# Designing a minibinder against a Roadblock/LAMTOR2 domain protein

The target is a Roadblock/LAMTOR2 domain-containing protein from Myxococcota.

Target sequence: MFAETLKKVCDNVDGGLGAIVMGLDGIAVETYTRQADRVDINTVAMEFSFILSQVRKASDTLKIGAFEELTVKAERLVLCARMLSPQYFLAVALAPEGNFGKCRYLMRLATPALTAQL

Starting minibinder sequence: MKYSIEELVEIAKKKVKEETGKELDGKEGPYLSGDYLEQTLYEESDDPYTAPAVHWIINVNTLEIKIYN

This is the structural model for those sequences.
């Protein structure tokens, strides 16, 4: 169920390298890797899990509502992250020229199915 | 800003159609950040995962456009 959805998102976005469902504690629930030589999605997501928890805390402190998504565009990687619940997030890694707009859209579409499985 | 948001959106949509052959529409945004305006365009579909979606970014001063297809 998770794996099928992760593959579906990642494979239908130009530049998709991998996708993962992970807890804010850095523990992976399910991983899909399309190009393992390009990215270690577990390591990338784990490093960002702390950052995402800090963004959530800031959103709560500022009373601006639930934290929803974060996109990081770096020279050699694009990371799109979207909260599935207060404790879990979906992340997709893309090549630098990847279609991050479509990626964010498909991640939003995939959220109900992933959330139902948590 | 020399051009209106509406003018920039139309310029970008025209370029997307020229480069991709797709006439798509957005329901969210566009979004302005610094000198860049951007939006994701997509088609309503029974199979949204495989349906076309294109992201564009336009420099509001130079009109240079980058298209992610």
């Amino acid at each position: 169920m998770f794996a099928e959805t992760l593959k579906k998102v990642c494979d239908n976005v130009d530049g998709g390298l991998g996708a993962i469902v992970m807890g804010l504690d850095g523990i992976a629930v399910e991983t899909y890797t399309r190009q393992a030589d390009r990215v270690d999605i577990n390591t990338v997501a784990m490093e960002f899990s702390f950052i995402l928890s800090q963004v959530r805390k800031a959103s709560d402190t500022l009373k601006i509502g639930a934290f929803e998504e974060l996109t990081v565009k770096a020279e050699r990687l694009v990371l799109c992250a979207r909260m599935l619940s207060p404790q879990y997030f979906l992340a997709v890694a893309l090549a630098p020229e990847g279609n991050f707009g479509k990626c964010r859209y498909l991640m939003r579409l995939a959220t109900p199915a992933l959330t139902a499985q948590l | 800003m020399k051009y209106s948001i509406e003018e920039l959106v139309e310029i970008a949509k025209k370029k997307v159609k020229e480069e991709t052959g797709k006439e798509l529409d957005g329901k969210e945004g566009p979004y302005l950040s610094g000198d860049y305006l951007e939006q994701t365009l997509y088609e309503e579909s029974d199979d949204p995962y495989t349906a076309p979606a294109v992201h564009w970014i336009i420099n509001v001063n130079t009109l240079e456009i980058k298209i992610y297809n």

Nothing here is measured in a lab: every structure and every outcome comes from computer prediction.

## The strands and loops facing the target's F100–R108 stretch

We begin with I57A, on the binder's third strand, where the isoleucine packs against the target's F100. This candidate ranks far lower than the starting design, which remains our baseline. The model can no longer place the binder with confidence. Alanine probably leaves too little hydrocarbon to cover the phenylalanine ring.

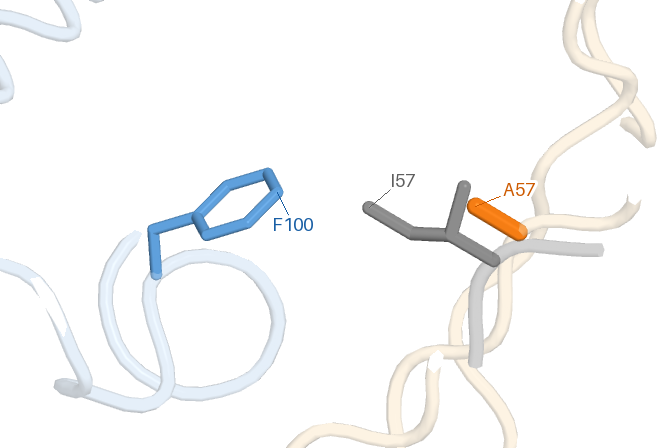
I57A beside the target's F100, with the old side chain in gray, the new one in orange and target residues in blue. Each close-up shows one of several predicted models, with close polar atoms joined by dashes; only those that persist from model to model count as bonds in the text.

Next comes E28L/Y42R/K66R. The binder's loop residue E28 forms a salt bridge with the target's R108, Y42 on the second strand rests on the target's Y105, and K66 on the fourth has no lasting contact. Together the replacements are expected to reduce affinity, and we drop them. No reliable pose emerges. Removing an acid and adding an arginine near R108 may be unfavorable, though we cannot separate the three effects.

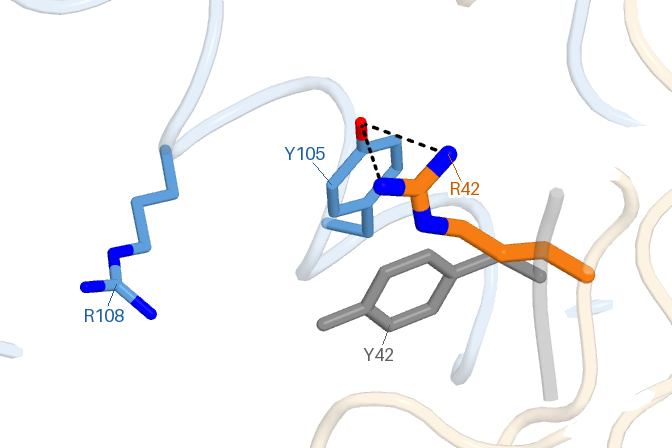
Y42R with the target's Y105 and R108.

E28K/Y42K/Y68W revisits the binder residues that meet R108 and Y105. It also changes Y68, on the fourth strand, which lies against the target's E97, N99 and F100 and makes a backbone hydrogen bond to N99. The candidate is predicted to bind much more weakly, so the baseline stands. Again the pose is uncertain. Two new lysines could be repelled by the basic target surface, and tryptophan could be a poor fit.

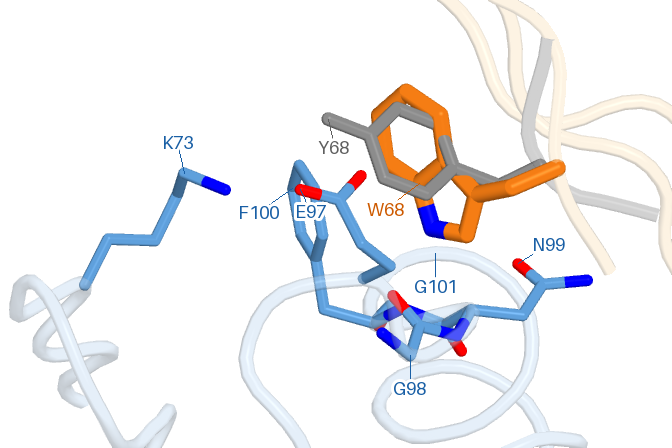
Y68W, laid onto the earlier design's pose, with the target's K73 and E97 through G101.

K27E reverses the charge of a binder loop residue that has no steady contact with the target. It is expected to enhance affinity and becomes the baseline. The new glutamate finds no steady partner either, but the binder's E38 gains a salt bridge with the target's R104. Electrostatics acts at a distance, so removing a positive charge near this arginine- and lysine-rich face may be useful in itself.

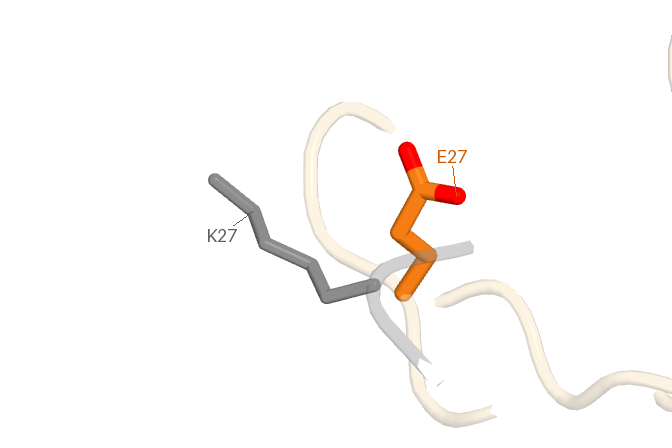
K27E, with no target residue close enough to be drawn.

Now consider T50V/A51G/I57V. In one binder loop, T50 grazes the target's N12, and A51 hydrogen-bonds through its backbone to the target's K102. I57 is our contact with F100. The combination ranks lower than the baseline and is set aside. V50 still grazes N12 and G51 keeps the backbone bond, but V57 hardly reaches F100. That echoes the alanine result, although a more flexible loop could also contribute.

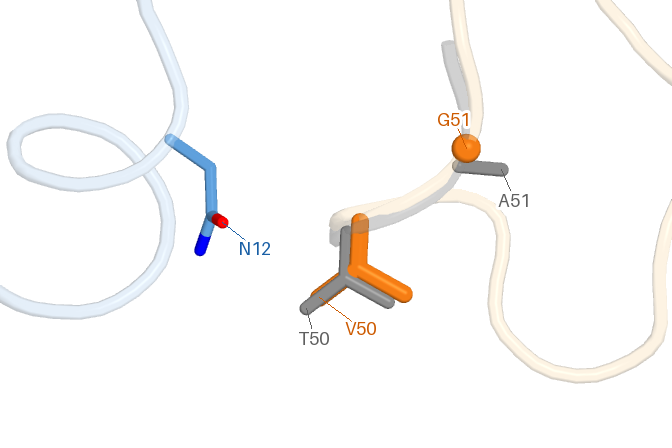
A51G and T50V near the target's N12.

In Y42V/E44D/W56F, only the binder's Y42 starts with a steady target contact, against Y105. E44 sits in a loop and W56 on the third strand. This candidate is predicted to bind more tightly, and we carry all three replacements forward. V42 still packs on Y105, while D44 and F56 remain without partners. The binder's E27 now also lies against Y105 and forms a salt bridge with R108. Perhaps the smaller valine makes room for it, but no single replacement can claim the credit.

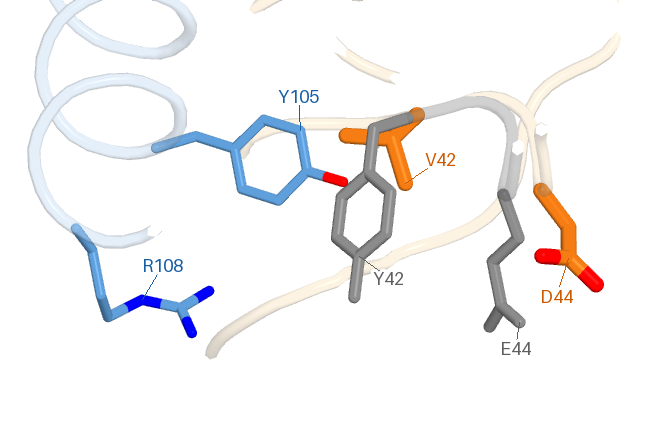
Y42V and E44D with the target's Y105 and R108.

## The binder's loops and the neighboring sheet

Y49F removes a hydroxyl from a binder loop. The tyrosine packs against the target's K8, V9 and L106, makes a backbone hydrogen bond to K102, and has another hydrogen bond to the backbone of A110. Predicted affinity is about the same, so we keep tyrosine. Phenylalanine packs against K8, L106, L109 and A110 without either bond, and the binder's I57 loses its packing on F100. The ring seems to matter more than the hydroxyl, and its rearranged contacts may offset the losses.

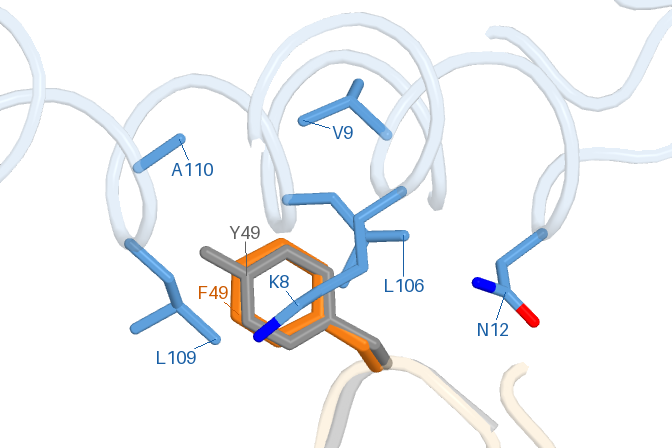
Y49F among the target's K8, V9, N12, L106, L109 and A110.

G26A adds a methyl group at a binder loop position with no regular target contact. The candidate ranks level with the baseline and is not adopted. Alanine gains no partner. Two hydrogen bonds disappear elsewhere, from the binder's Y49 to the target's A110 and from the binder's Y68 to the target's K73, which suggests that neither is essential.

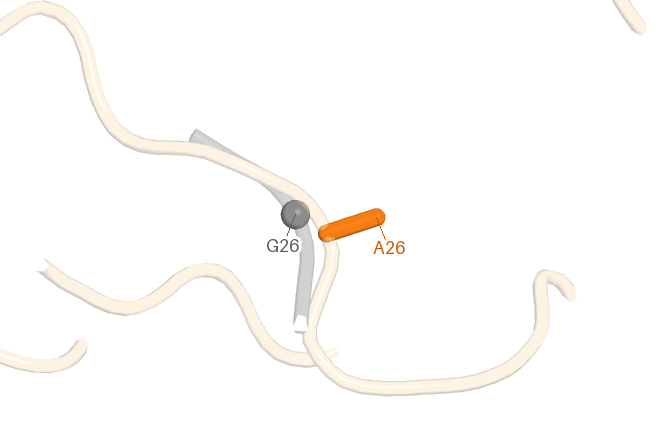
G26A, with no target residue near enough to show.

T40Q/Y49V/H55Y alters three contacting residues of the binder. T40, on the second strand, packs against the target's G101, and H55, on the third, against F100 and G101. Y49 supplies the ring beside K8, V9 and L106. The set is expected to hurt badly, and we discard it. The model settles on no dependable pose. Larger side chains may crowd the close approach to G101, while valine may underfill the ring's site.

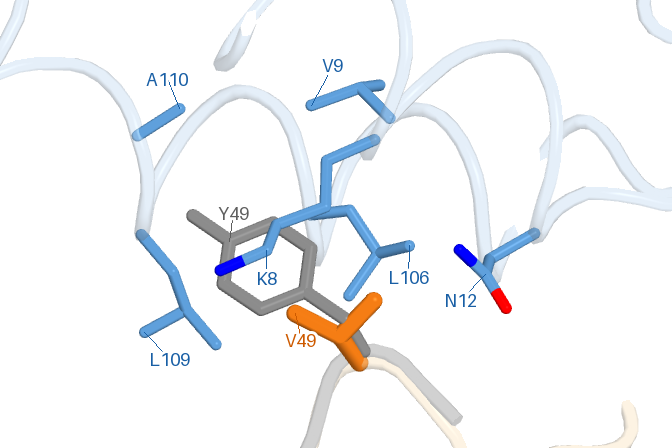
Y49V with the target's K8, V9, N12, L106, L109 and A110.

With E27A, we trim the binder glutamate that packs on Y105 and pairs with R108. Little change in affinity is expected, and glutamate stays. Alanine still touches Y105 but cannot form the salt bridge. That bridge thus looks dispensable, and the earlier gain from K27E may owe more to losing lysine than to adding an acid.

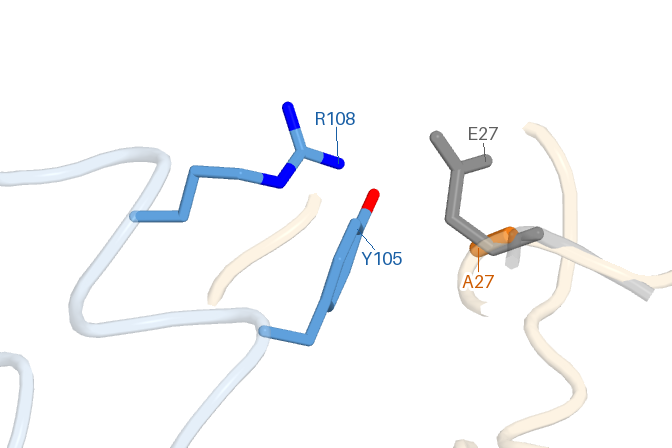
E27A beside the target's Y105 and R108.

E27D/E38Y/Y49N shortens the same glutamate, replaces the binder's second-strand E38, which pairs with the target's R104, and swaps the Y49 ring for a small amide. This candidate ranks far below the baseline and goes no further. It has no trustworthy pose to inspect. Asparagine seems a poor match for the target's V9 and L106, but the changes to the two acids could share the blame.

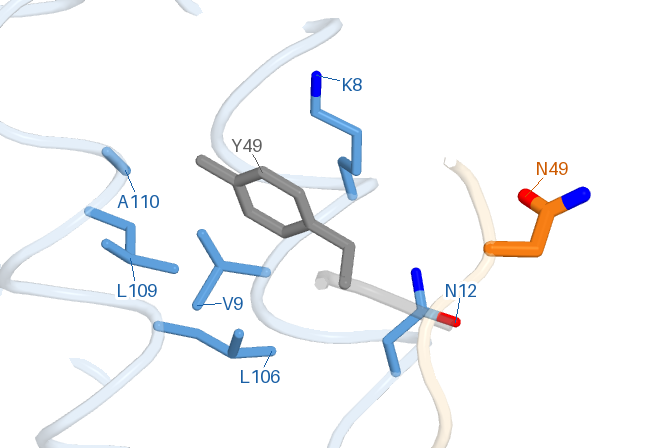
Y49N, laid onto the earlier design's pose, with the target's K8, V9, N12, L106, L109 and A110.

K22R exchanges one positive side chain for another in a binder loop, where the lysine has no persistent target contact. It is expected neither to help nor to hurt, so the baseline is unchanged. Arginine makes no steady contact either, and preserving the charge probably leaves the target's surroundings much as they were.

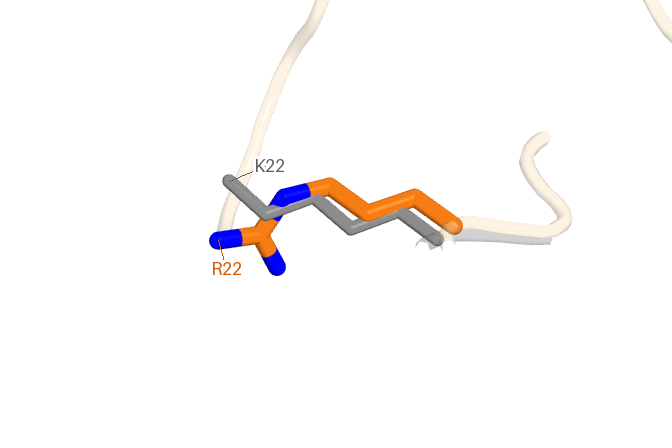
K22R, with no target residue within drawing range.

## Contacts along the target's N99–L109 stretch

A53L enlarges a residue on the binder's third strand. The alanine packs against the target's K102 and hydrogen-bonds through its backbone to N99. Binding is predicted to be much weaker, and alanine stays. Leucine keeps both contacts and even reaches Y105. However, the binder loses T40's packing on G101, A51's backbone bond to K102 and Y49's bond to A110. The extra bulk probably wedges the surfaces apart, so one added contact costs others.

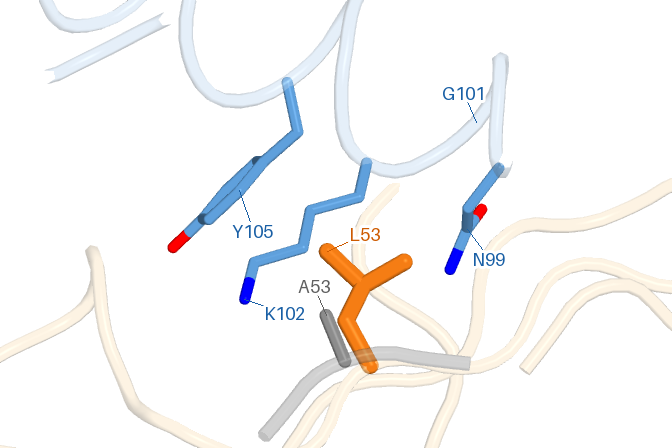
A53L among the target's N99, G101, K102 and Y105.

P48I replaces a binder loop proline that rests on the target's L109. The candidate ranks lower, so we retain proline. Isoleucine touches both L106 and L109, and the binder's Y49 gains contact with N12. But Y49 loses its bond to A110, and the binder's E27 leaves Y105 and R108. Similar losses were tolerated earlier, so they may not be the whole explanation. Proline's rigidity may help hold this loop in shape.

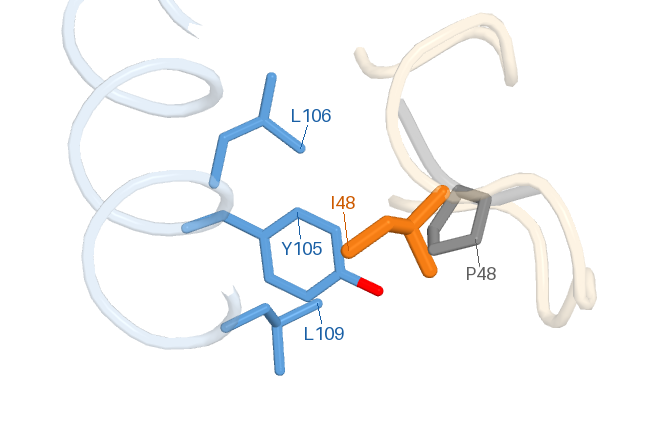
P48I with the target's Y105, L106 and L109.

In H55M, a flexible chain takes the place of the binder ring that packs on the target's F100 and G101. We expect reduced affinity and keep the baseline. Methionine retains both contacts and adds N99, but the binder's Y68 loses its packing on F100 and its bond to K73. A compact, flat ring may fit this spot in a way that better accommodates its neighbors.

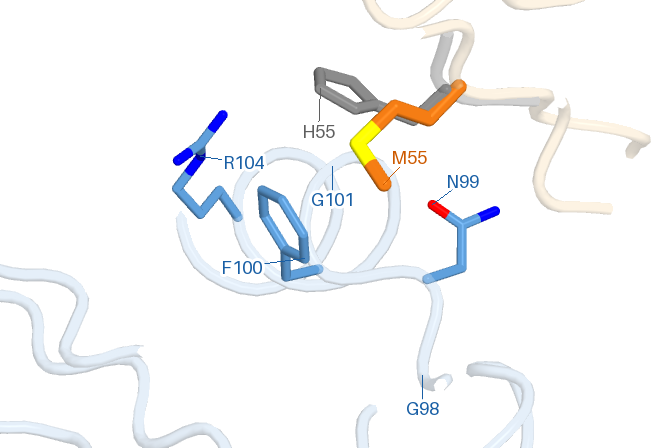
H55M with the target's G98, N99, F100, G101 and R104.

E27L returns to the binder glutamate that meets Y105 and R108. This replacement is expected to hurt and is not kept. Leucine packs on Y105 without a salt bridge, just as alanine does, so the contacts alone do not explain the difference. A bulky hydrophobic group may sit poorly in this loop beside a charged arginine.

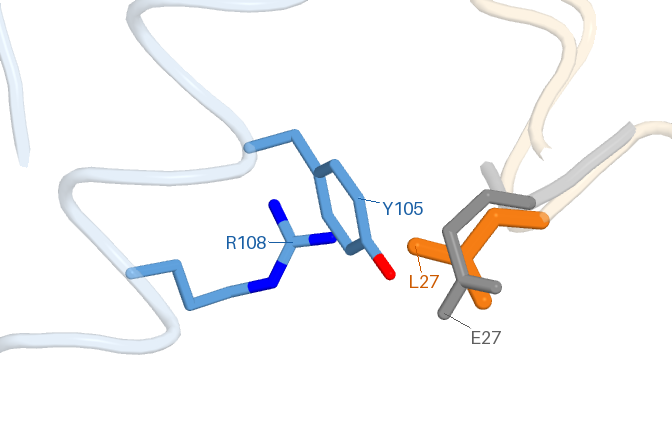
E27L beside the target's Y105 and R108.

H55E puts an acid where the binder's histidine lies against F100 and G101. The candidate is predicted to bind more weakly than the baseline, which we keep. Glutamate preserves both contacts and gains a salt bridge with the target's R104. Partly burying a charge may cost more than that bridge returns, and, like methionine, glutamate lacks the flat ring.

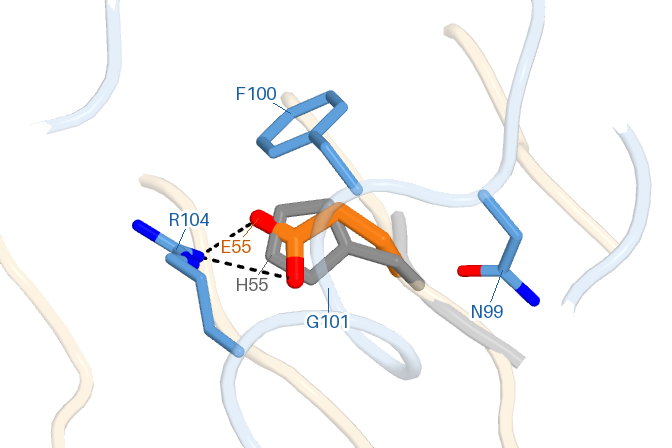
H55E with the target's N99, F100, G101 and R104.

## The binder's edge strand and acidic loop

Y68K changes the binder tyrosine that packs against the target's E97, N99 and F100, with a hydrogen bond to K73 and a backbone bond to N99. A large drop in affinity is expected, so tyrosine remains. The model gives no convincing pose. Lysine could in principle pair with E97, but it likely cannot replace the ring's broad surface, and it brings positive charge near K73.

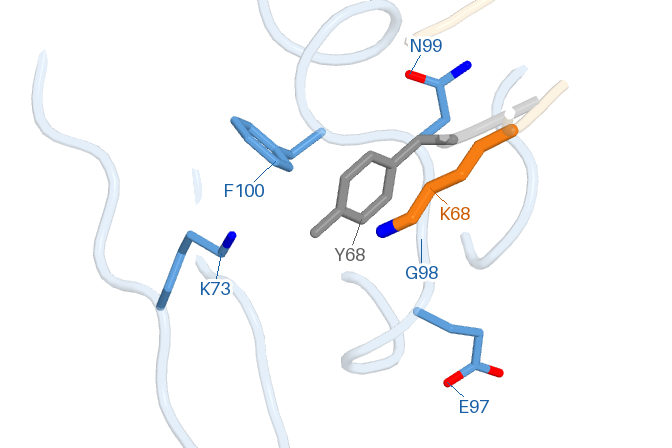
Y68K with the target's K73, E97, G98, N99 and F100.

G29P affects the binder loop just after E27 and E28, where the glycine has no stable target contact. The candidate ranks higher and becomes the baseline. Proline has no steady contact either, while the binder loses E38's salt bridge with R104 and Y49's bond to A110. These contacts do not account for the gain. One possibility is that proline stiffens the loop and holds its acids toward the target's arginines.

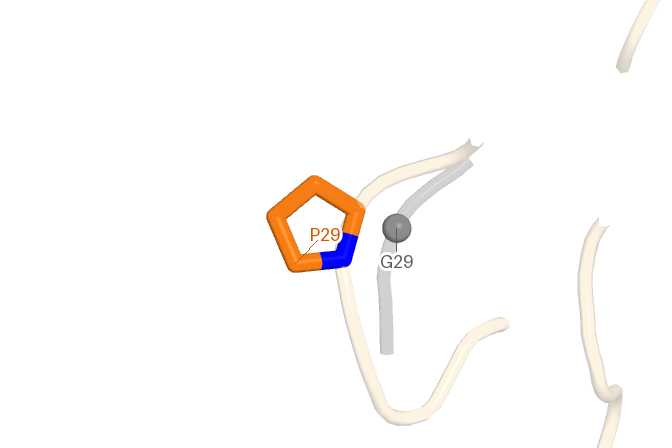
G29P, with no target residue close enough to appear.

## What this target wants from a binder

The best design overall carries K27E/G29P/Y42V/E44D/W56F. It ranks far higher than the start, and its interface is predicted with confidence.

Final sequence: MKYSIEELVEIAKKKVKEETGKELDGEEPPYLSGDYLEQTLVEDSDDPYTAPAVHFIINVNTLEIKIYN

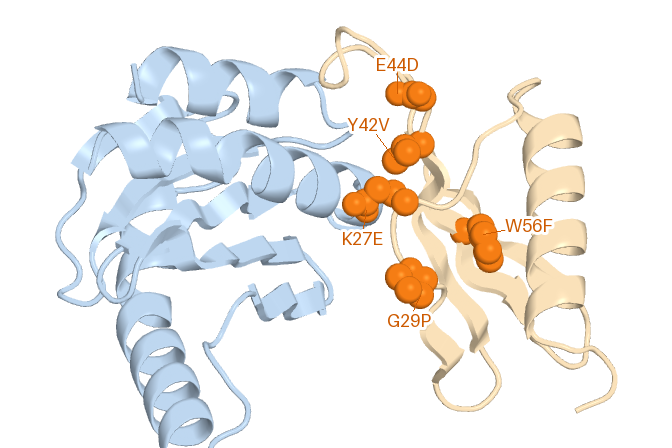
The whole final complex, with the target in pale blue, the binder in pale orange and side chains that differ from the start as orange spheres.

Around the target's F100 and G101, the predictions favor close, well-shaped packing: isoleucine at binder position 57, histidine at 55 and tyrosine at 68. The binder's T40 also rests on G101, though it is never tested alone. Position 53 is best left small, with the binder's A53 and Y68 making backbone bonds to the target's N99, and A51 to K102.

Against the target's K8, V9, L106 and L109, the favored pairing is proline at binder position 48 and an aromatic ring at 49, either tyrosine or phenylalanine. Valine at binder position 42 suffices to contact Y105.

Facing the target's arginines, the predictions favor an acidic binder loop with proline at 29. In the final model, the binder's E28 pairs with R104 and R108, and E27 with R108, although alanine serves about as well at 27. Elsewhere, the binder's K66 pairs with the target's E97.

The predictions argue against lysine or leucine at binder position 27, added bulk at 53, alanine at 57, and giving up the rings at 55 and 68. Positive charge at 28 or 42 and non-aromatic residues at 49 also look unfavorable, though only combined replacements test them. Above all, a new contact or salt bridge is no guarantee of a predicted gain: it has to suit the fit of the surrounding interface.